A nanobody against the pyocin activator protein PrtN

The nanobody covers a patch of PrtN, a protein from Pseudomonadota, made up of a largely nonpolar loop and neighbouring helices that carry both acidic and basic side chains. All structures and effects on binding described here come from computation, and none has been measured.

Target sequence: MECTTLKTVFLLMAQYDARAVIPIEWVARDFFSHLTADNLVRKISAGAIALPLVRMEDSVRSAKGISLLDLAAYIDRRVEAARKECRQLTGQGGR

Starting nanobody: DVQLQASGGGSVQAGGSLRLSCVASQNILSIASMGWYRQVPGSQRERVALIGLVSTDYAGSVEGRFTISRDNAKNSIYLQMNNLKPEDSAVYYCRANGTGTYWGQGTQVTVSS

Folding the sequences together gives this model.
């Protein structure tokens, strides 16, 4: 499989005007549409979603987000997991 | 597919330090994030620390005392645990978020007062 992390980073940079940290509300809207931003934060903090949460300051009211690079890597792993599942269900192991 | 081997647990006195290591069996480029979790009997496994490509995130109870690090060349993560407290006693598991979720076998940490 080709390196898809660079392609995903490019697409996210195009989507988000090259922001280093994507606001959590946008991550929820765009990648976790079944969750509110608050629910996404709870799942990340509990460890159910393996994305490091970035806080802009040490306040509970601090803006929160996800590093663009960490989001790209996460997306790539979710895509690869789906490709693996598709190969297993169709009997195509890429052998 | 990813095998994880954790080591470095043991017994220490309160205030002491331990360093945990976790080695992944496959290329680190296929692993988006890794982390350490811990579990005491009768409780759910809880997140201790998580490391992505650029960011780290810690449970509030360990922030300032524990440090997670990643060595991509060795396909390894580490957890430096300083100023250990009896409530840190648990089985520590490493986790990798690759093409699926993968867990190590765990390593016991026991902190006596």
């Amino acid at each position: 499989m080709e390196c898809t992390t660079l392609k995903t980073v490019f697409l996210l940079m195009a989507q988000y005007d090259a922001r280093a940290v994507i606001p959590i509300e946008w991550v929820a809207r765009d990648f976790f549409s079944h969750l509110t931003a608050d629910n996404l934060v709870r799942k990340i903090s509990a460890g159910a979603i393996a994305l490091p949460l970035v806080r802009m300051e040490d306040s509970v009211r601090s803006a929160k987000g996800i590093s663009l690079l960490d989001l790209a890597a996460y997306i790539d792993r979710r895509v690869e997991a789906a490709r693996k599942e598709c190969r297993q269900l169709t009997g195509q192991g890429g052998r | 597919d990813v095998q994880l081997q954790a080591s470095g647990g043991g017994s220490v006195q309160a205030g002491g330090s331990l360093r945990l290591s976790c080695v992944a069996s496959q290329n680190i480029l296929s692993i988006a994030s890794m982390g350490w979790y811990r579990q005491v009997p009768g409780s759910q496994r809880e997140r201790v620390a998580l490391i992505g490509l650029v960011s780290t995130d810690y449970a509030g109870s360990v922030e300032g005392r524990f440090t997670i690090s990643r060595d991509n060349a060795k396909n390894s993560i580490y957890l430096q645990m300083n100023n250990l407290k009896p409530e840190d006693s648990a089985v520590y598991y490493c986790r990798a978020n690759g093409t699926g979720t993968y867990w190590g076998q765990g390593t016991q940490v026991t902190v006596s007062s």

Numbering runs sequentially along each chain, not by an antibody scheme. Residues belong to the nanobody unless marked as the target's.

1. What happens with Ser33 to Ala, Asp57 to Ser and Thr99 to Ala? Prediction: The mutant scores below the starting design and has no reliable pose. In the starting design, Ser33 and Asp57 hydrogen-bond to the backbone of target Ala50 and Leu53 respectively, and Thr99 rests against target Glu80. Shortening Asp57 may put its partner out of reach, but no substitution is tested alone.

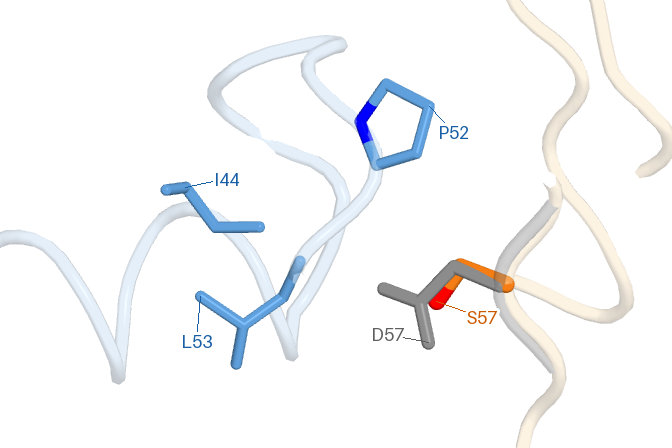
Asp57 to Ser, overlaid on the earlier pose near target Pro52 and Leu53, with the old side chain gray, the new one orange and target residues blue. In every panel, a dashed line is a polar contact in that particular model; the text goes by what most predictions agree on, which may be fewer bonds.

2. How does Thr56 to Ala fare alongside Thr99 to Ala? Prediction: The pair is expected to help and is carried forward. Position 56 in CDR2 still only grazes target Pro52 and Leu53, and Ala99 in CDR3 keeps the packing against target Glu80. Neither hydroxyl seems necessary, though the unchanged contacts do not explain the gain.

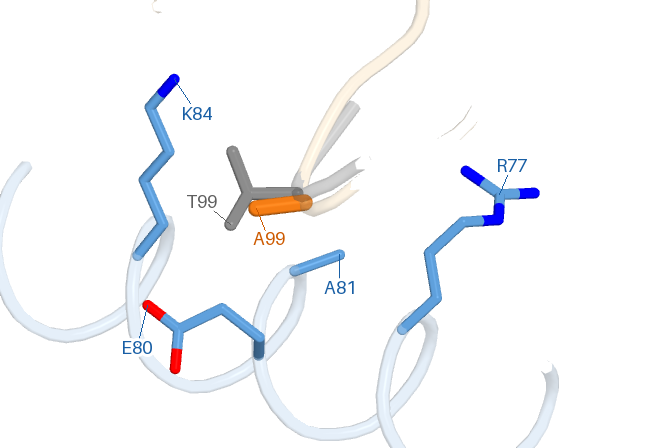
Thr99 to Ala, with target Arg77, Glu80, Ala81 and Lys84.

3. What about Ser30 to Thr, Leu53 to Arg and Tyr102 to Leu? Prediction: This mutant scores far below the best design so far, and its placement is uncertain. Ser30 and Tyr102 make only glancing contacts, whereas Leu53 packs against target Ala73 and bonds through its backbone to target Asp70. A long, charged arginine may suit that nonpolar contact poorly.

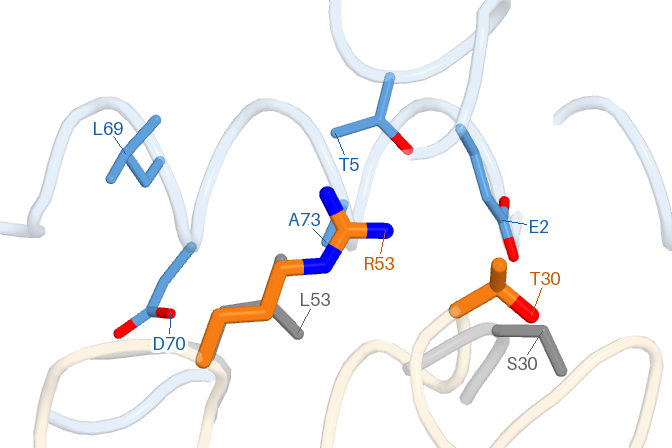
Leu53 to Arg and Ser30 to Thr, overlaid on the earlier pose near target Glu2, Asp70 and Ala73.

4. What follows from Asn97 to Asp, Gly98 to Ala and Thr101 to Pro? Prediction: The mutant scores above the best design so far and replaces it. Asp97 keeps asparagine's packing against target Ala50 and adds a salt bridge and a backbone hydrogen bond to target Arg77. Ile31 and Ser33 also gain bonds to that arginine, while Ala32 loses its packing. With position 98 barely in contact and 101 making no steady contact, the new charge pair is the likeliest contributor.

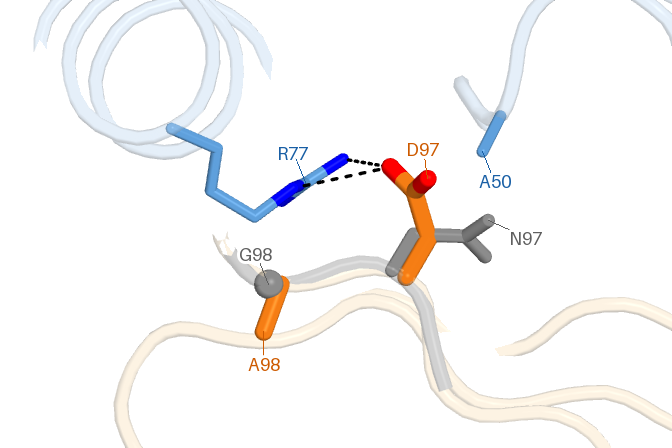
Asn97 to Asp and Gly98 to Ala, with target Ala50 and Arg77.

5. How do Ile31 to Val and Leu50 to Met compare? Prediction: They are expected to hurt badly. Val31 retains the backbone bond to target Arg77, and Met50, like leucine, lies against target Ala50, Leu51 and Pro52. Framework Arg47 merely shifts its hydrogen bond from the backbone of target Ile44 to that of Ser45. These similar contacts leave the drop unexplained.

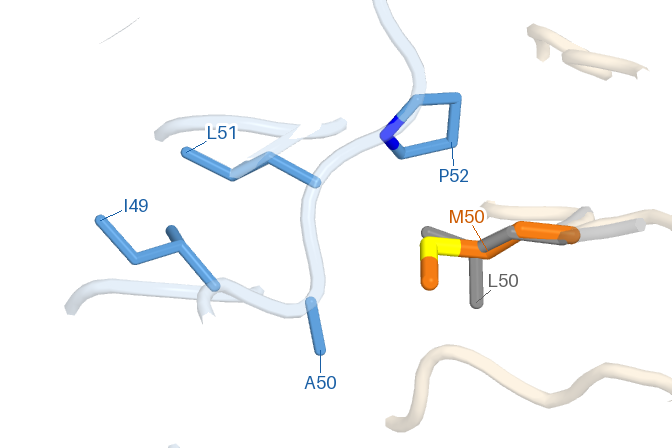
Leu50 to Met, with target Ala50, Leu51 and Pro52.

6. What is the effect of Ile31 to Trp, Ser33 to Tyr and Val54 to Gln? Prediction: The score falls far below the best design so far, with no dependable pose. Ile31 and Ser33 normally bond to target Arg77, and Val54 packs against target Leu69. Two large rings could crowd CDR1, and glutamine puts a polar group at a hydrophobic contact.

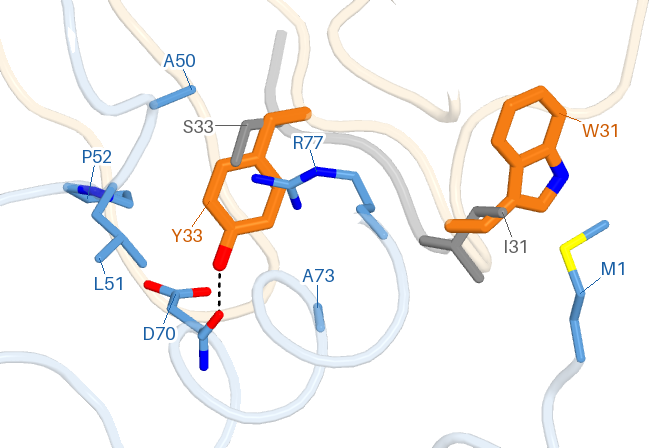
Ser33 to Tyr and Ile31 to Trp, with target Ala50, Ala73 and Arg77.

7. What do Ile51 to Lys, Val54 to Leu and Ser55 to Thr do? Prediction: A large loss is expected, and the model cannot settle on a pose. Ile51 hardly meets the target, but Val54 and Ser55 both hydrogen-bond to target Asp70. Larger side chains there, or a new charge at 51, might distort this stretch of CDR2.

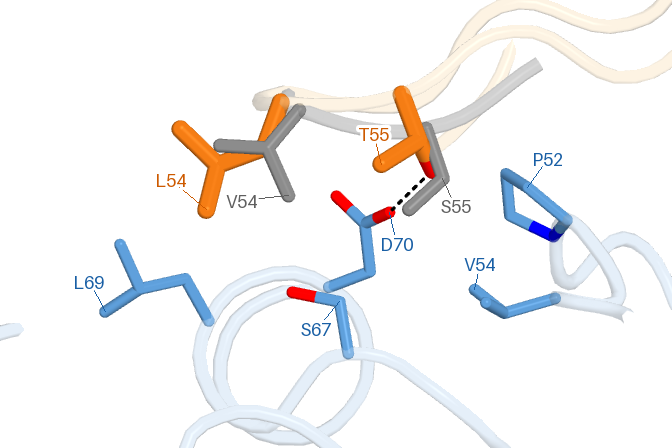
Ser55 to Thr and Val54 to Leu, with target Pro52, Leu69 and Asp70.

8. How about Leu50 to Val, Val54 to Ile and Asp97 to Tyr? Prediction: Together they score far below the best design so far, leaving the binding position unclear. Tyrosine cannot reproduce the salt bridge from Asp97 to target Arg77, and valine has less reach toward the target loop than Leu50. Either could matter, as could the extra bulk beside target Leu69.

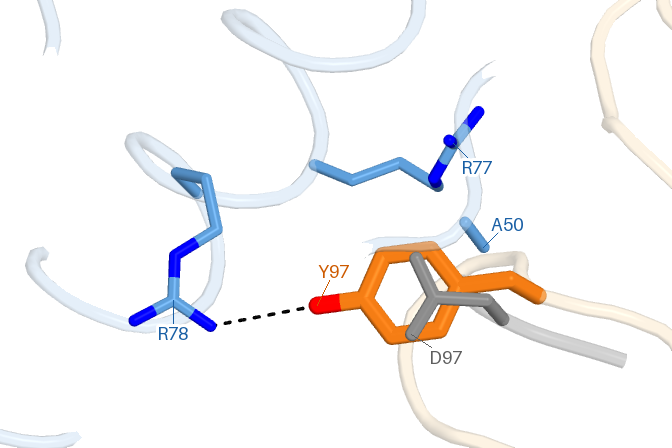
Asp97 to Tyr, with target Ala50, Arg77 and Arg78.

9. What comes of Leu53 to Ala, Val54 to Ile and Ala99 to Leu? Prediction: These substitutions are expected to hurt severely, and no trustworthy pose emerges. Alanine removes most of the side chain that meets target Ala73, while the other two add bulk against target Leu69 and Glu80. Their separate effects cannot be told apart.

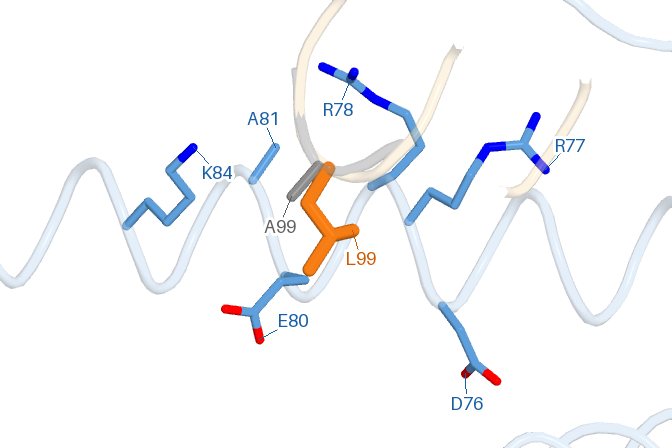
Ala99 to Leu, overlaid on the earlier pose near target Glu80, Ala81 and Lys84.

10. Where do Ile31 to Tyr, Ser33 to Ala and Leu53 to Ile lead? Prediction: This mutant scores above the best design so far, and all three substitutions are kept. Tyr31 preserves the backbone bond to target Arg77, and Ile53 preserves leucine's contacts with target Asp70 and Ala73. Ala33 gives up serine's hydrogen bonds to target Ala50 and Arg77, so these appear dispensable here. No new contact accounts for the improvement.

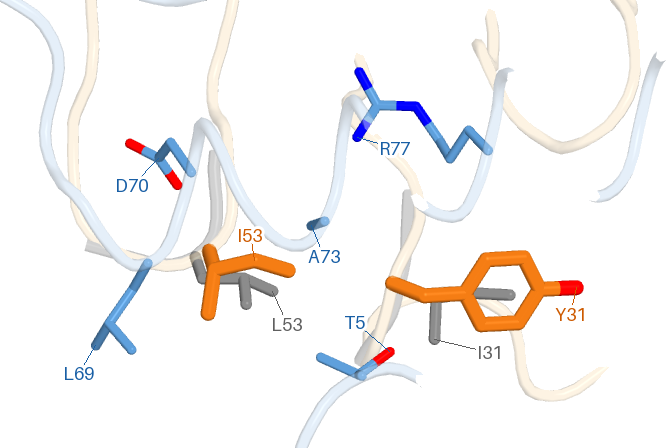
Leu53 to Ile and Ile31 to Tyr, with target Asp70, Ala73 and Arg77.

11. What happens with Ile53 to Lys and Ala99 to Glu? Prediction: The pair scores far below the best design so far and yields no convincing pose. Lysine, like arginine earlier, brings charge to the nonpolar contact with target Ala73. Ala99 by now packs against both target Glu80 and Lys84, where glutamate may be too long or be repelled by the acid.

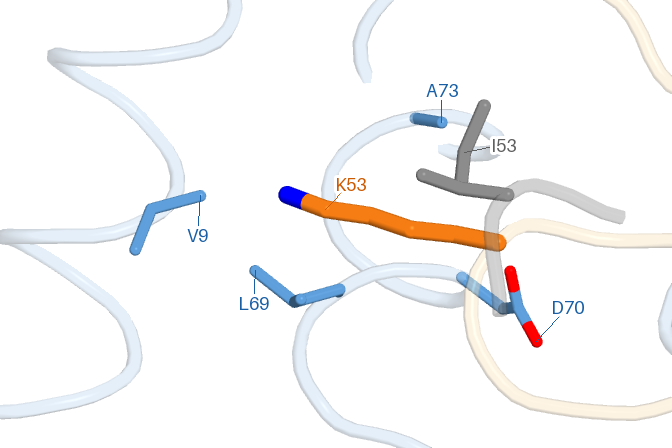
Ile53 to Lys, overlaid on the earlier pose near target Leu69, Asp70 and Ala73.

12. How do Ser55 to Asp and Ala99 to Lys fare? Prediction: They are expected to hurt substantially. Asp55 gains contacts with target Val54 and Ser67, but trades serine's side-chain hydrogen bond to target Asp70 for a probably repulsive meeting of negative charges. Lys99 still touches target Glu80, without a salt bridge, and loses the packing against target Lys84.

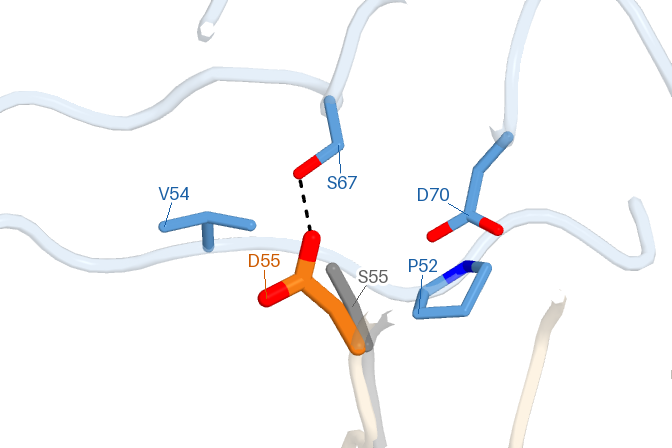
Ser55 to Asp, with target Pro52, Val54, Ser67 and Asp70.

13. What about Ala32 to Glu with Val54 to Trp? Prediction: The result is far below the best design so far, with the pose in doubt. Ala32 only brushes target Arg77, and a nearby acid does not rescue this mutant. Tryptophan may be too large for the spot where Val54 meets target Leu69 and Asp70.

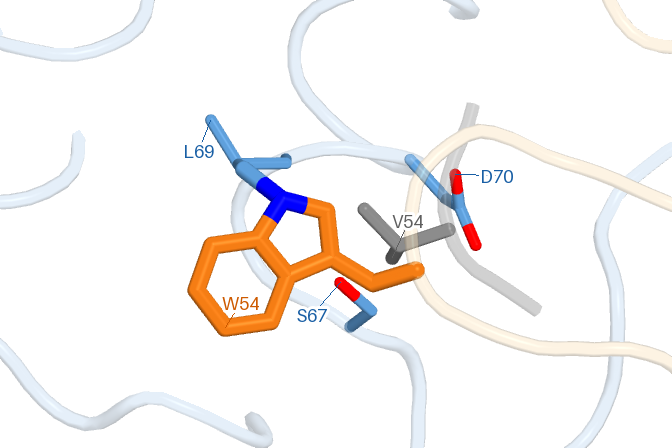
Val54 to Trp, with target Ser67, Leu69 and Asp70.

14. What is the effect of Val54 to Pro, Ala98 to Pro and Ala99 to Lys? Prediction: A steep decline is expected, without a reliable pose. Proline lacks the backbone NH that Val54 probably offers target Asp70. Pro98 could constrain CDR3 near target Arg77, and Lys99 again enlarges a small residue lying against the target helix.

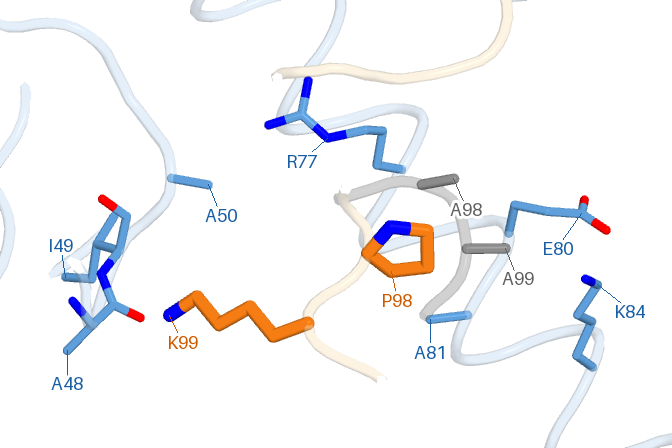
Ala99 to Lys and Ala98 to Pro, overlaid on the earlier pose near target Arg77, Glu80 and Lys84.

15. What follows from Ala32 to Leu, Ala98 to Met and Ala99 to Arg? Prediction: The mutant scores far below the best design so far. Leu32 loses alanine's faint contact with target Arg77, and Met98 adds nothing there. Arg99 forfeits the packing against target Glu80 and Lys84 and just grazes target Ala81, suggesting that close fit matters more here than a potential charge pair.

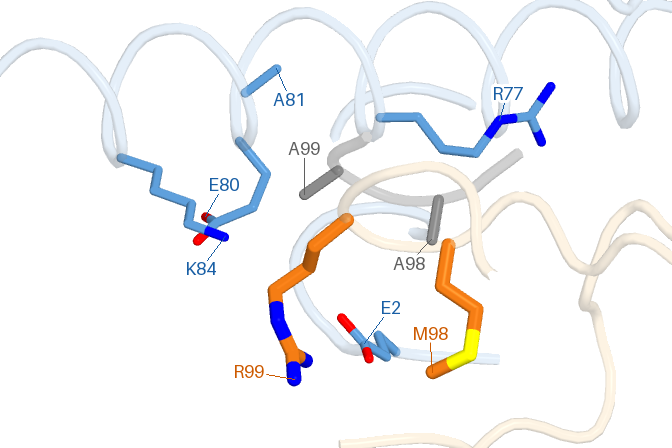
Ala99 to Arg and Ala98 to Met, with target Arg77, Glu80, Ala81 and Lys84.

16. How do Leu50 to Phe and Asp97 to Leu compare? Prediction: Heavy damage to binding is expected, and the complex is poorly defined. Leucine resembles aspartate in shape but cannot form its salt bridge with target Arg77. Phenylalanine may also fit less well than Leu50 against target Ala50, Leu51 and Pro52.

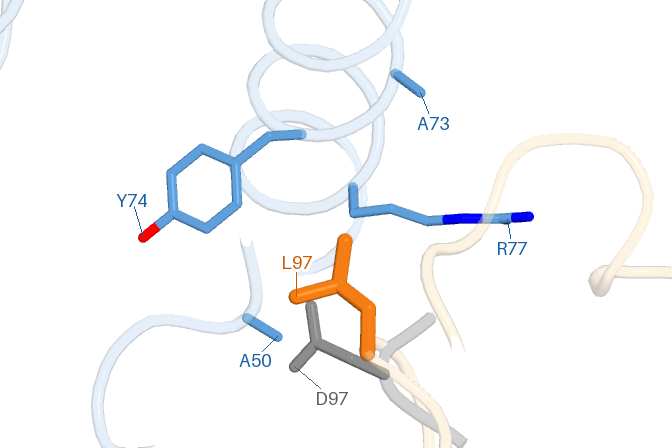
Asp97 to Leu, with target Ala50, Ala73, Tyr74 and Arg77.

17. What do Tyr31 to Phe and Ser55 to Thr do? Prediction: They score far below the best design so far. Thr55 keeps serine's bonds to target Asp70 and adds packing against target Val54. Phe31 loses steady contact, and the backbone bonds from both 31 and Asp97 to target Arg77 disappear, although Ala32 gains packing against target Ala73 and Arg77. A weaker hold on that arginine may explain the loss, but either substitution could be responsible.

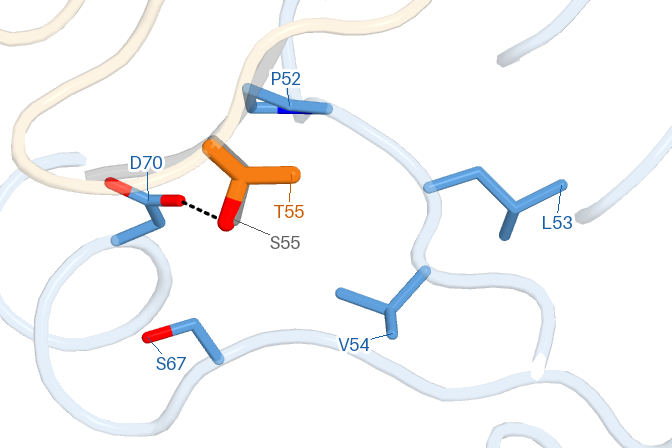
Ser55 to Thr, with target Pro52, Val54 and Asp70.

The best design overall is mutant 10, which also carries the substitutions of mutants 2 and 4. It scores far above the start, and its interface is predicted with confidence.

Final nanobody: DVQLQASGGGSVQAGGSLRLSCVASQNILSYAAMGWYRQVPGSQRERVALIGIVSADYAGSVEGRFTISRDNAKNSIYLQMNNLKPEDSAVYYCRADAAGPYWGQGTQVTVSS

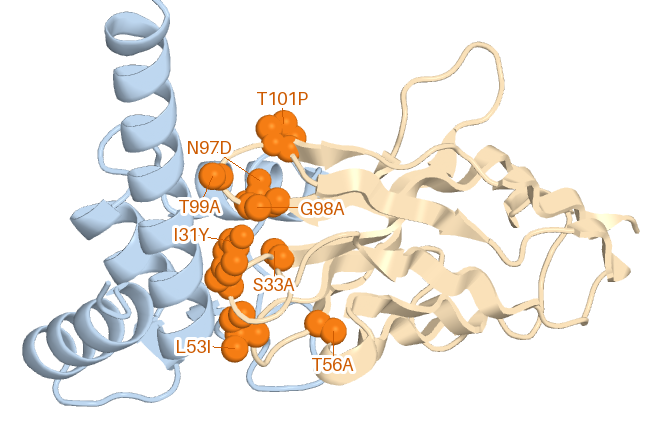
The final complex, with the target pale blue, the nanobody pale orange and side chains that differ from the start as orange spheres.

What does this target want from a binder? The predictions favor an acid at 97 to pair with target Arg77, supported by the backbone of Tyr31. In CDR2 they favor medium-sized aliphatic side chains: Leu50 against the target loop, Ile53 against target Ala73 and Val54 against target Leu69. A small, neutral Ser55 suits target Asp70, which also bonds to the backbone at 53 to 55. Tyr37, Arg47, Asp57 and Arg95 hydrogen-bond to the target's backbone, and alanine at 99 fits against target Glu80 and Lys84.

The predictions argue against a positive charge at 53, an acid at 55, long side chains at 99, and replacing Leu50, Val54 or Asp97. Because every mutant combines substitutions, each of these preferences remains an inference.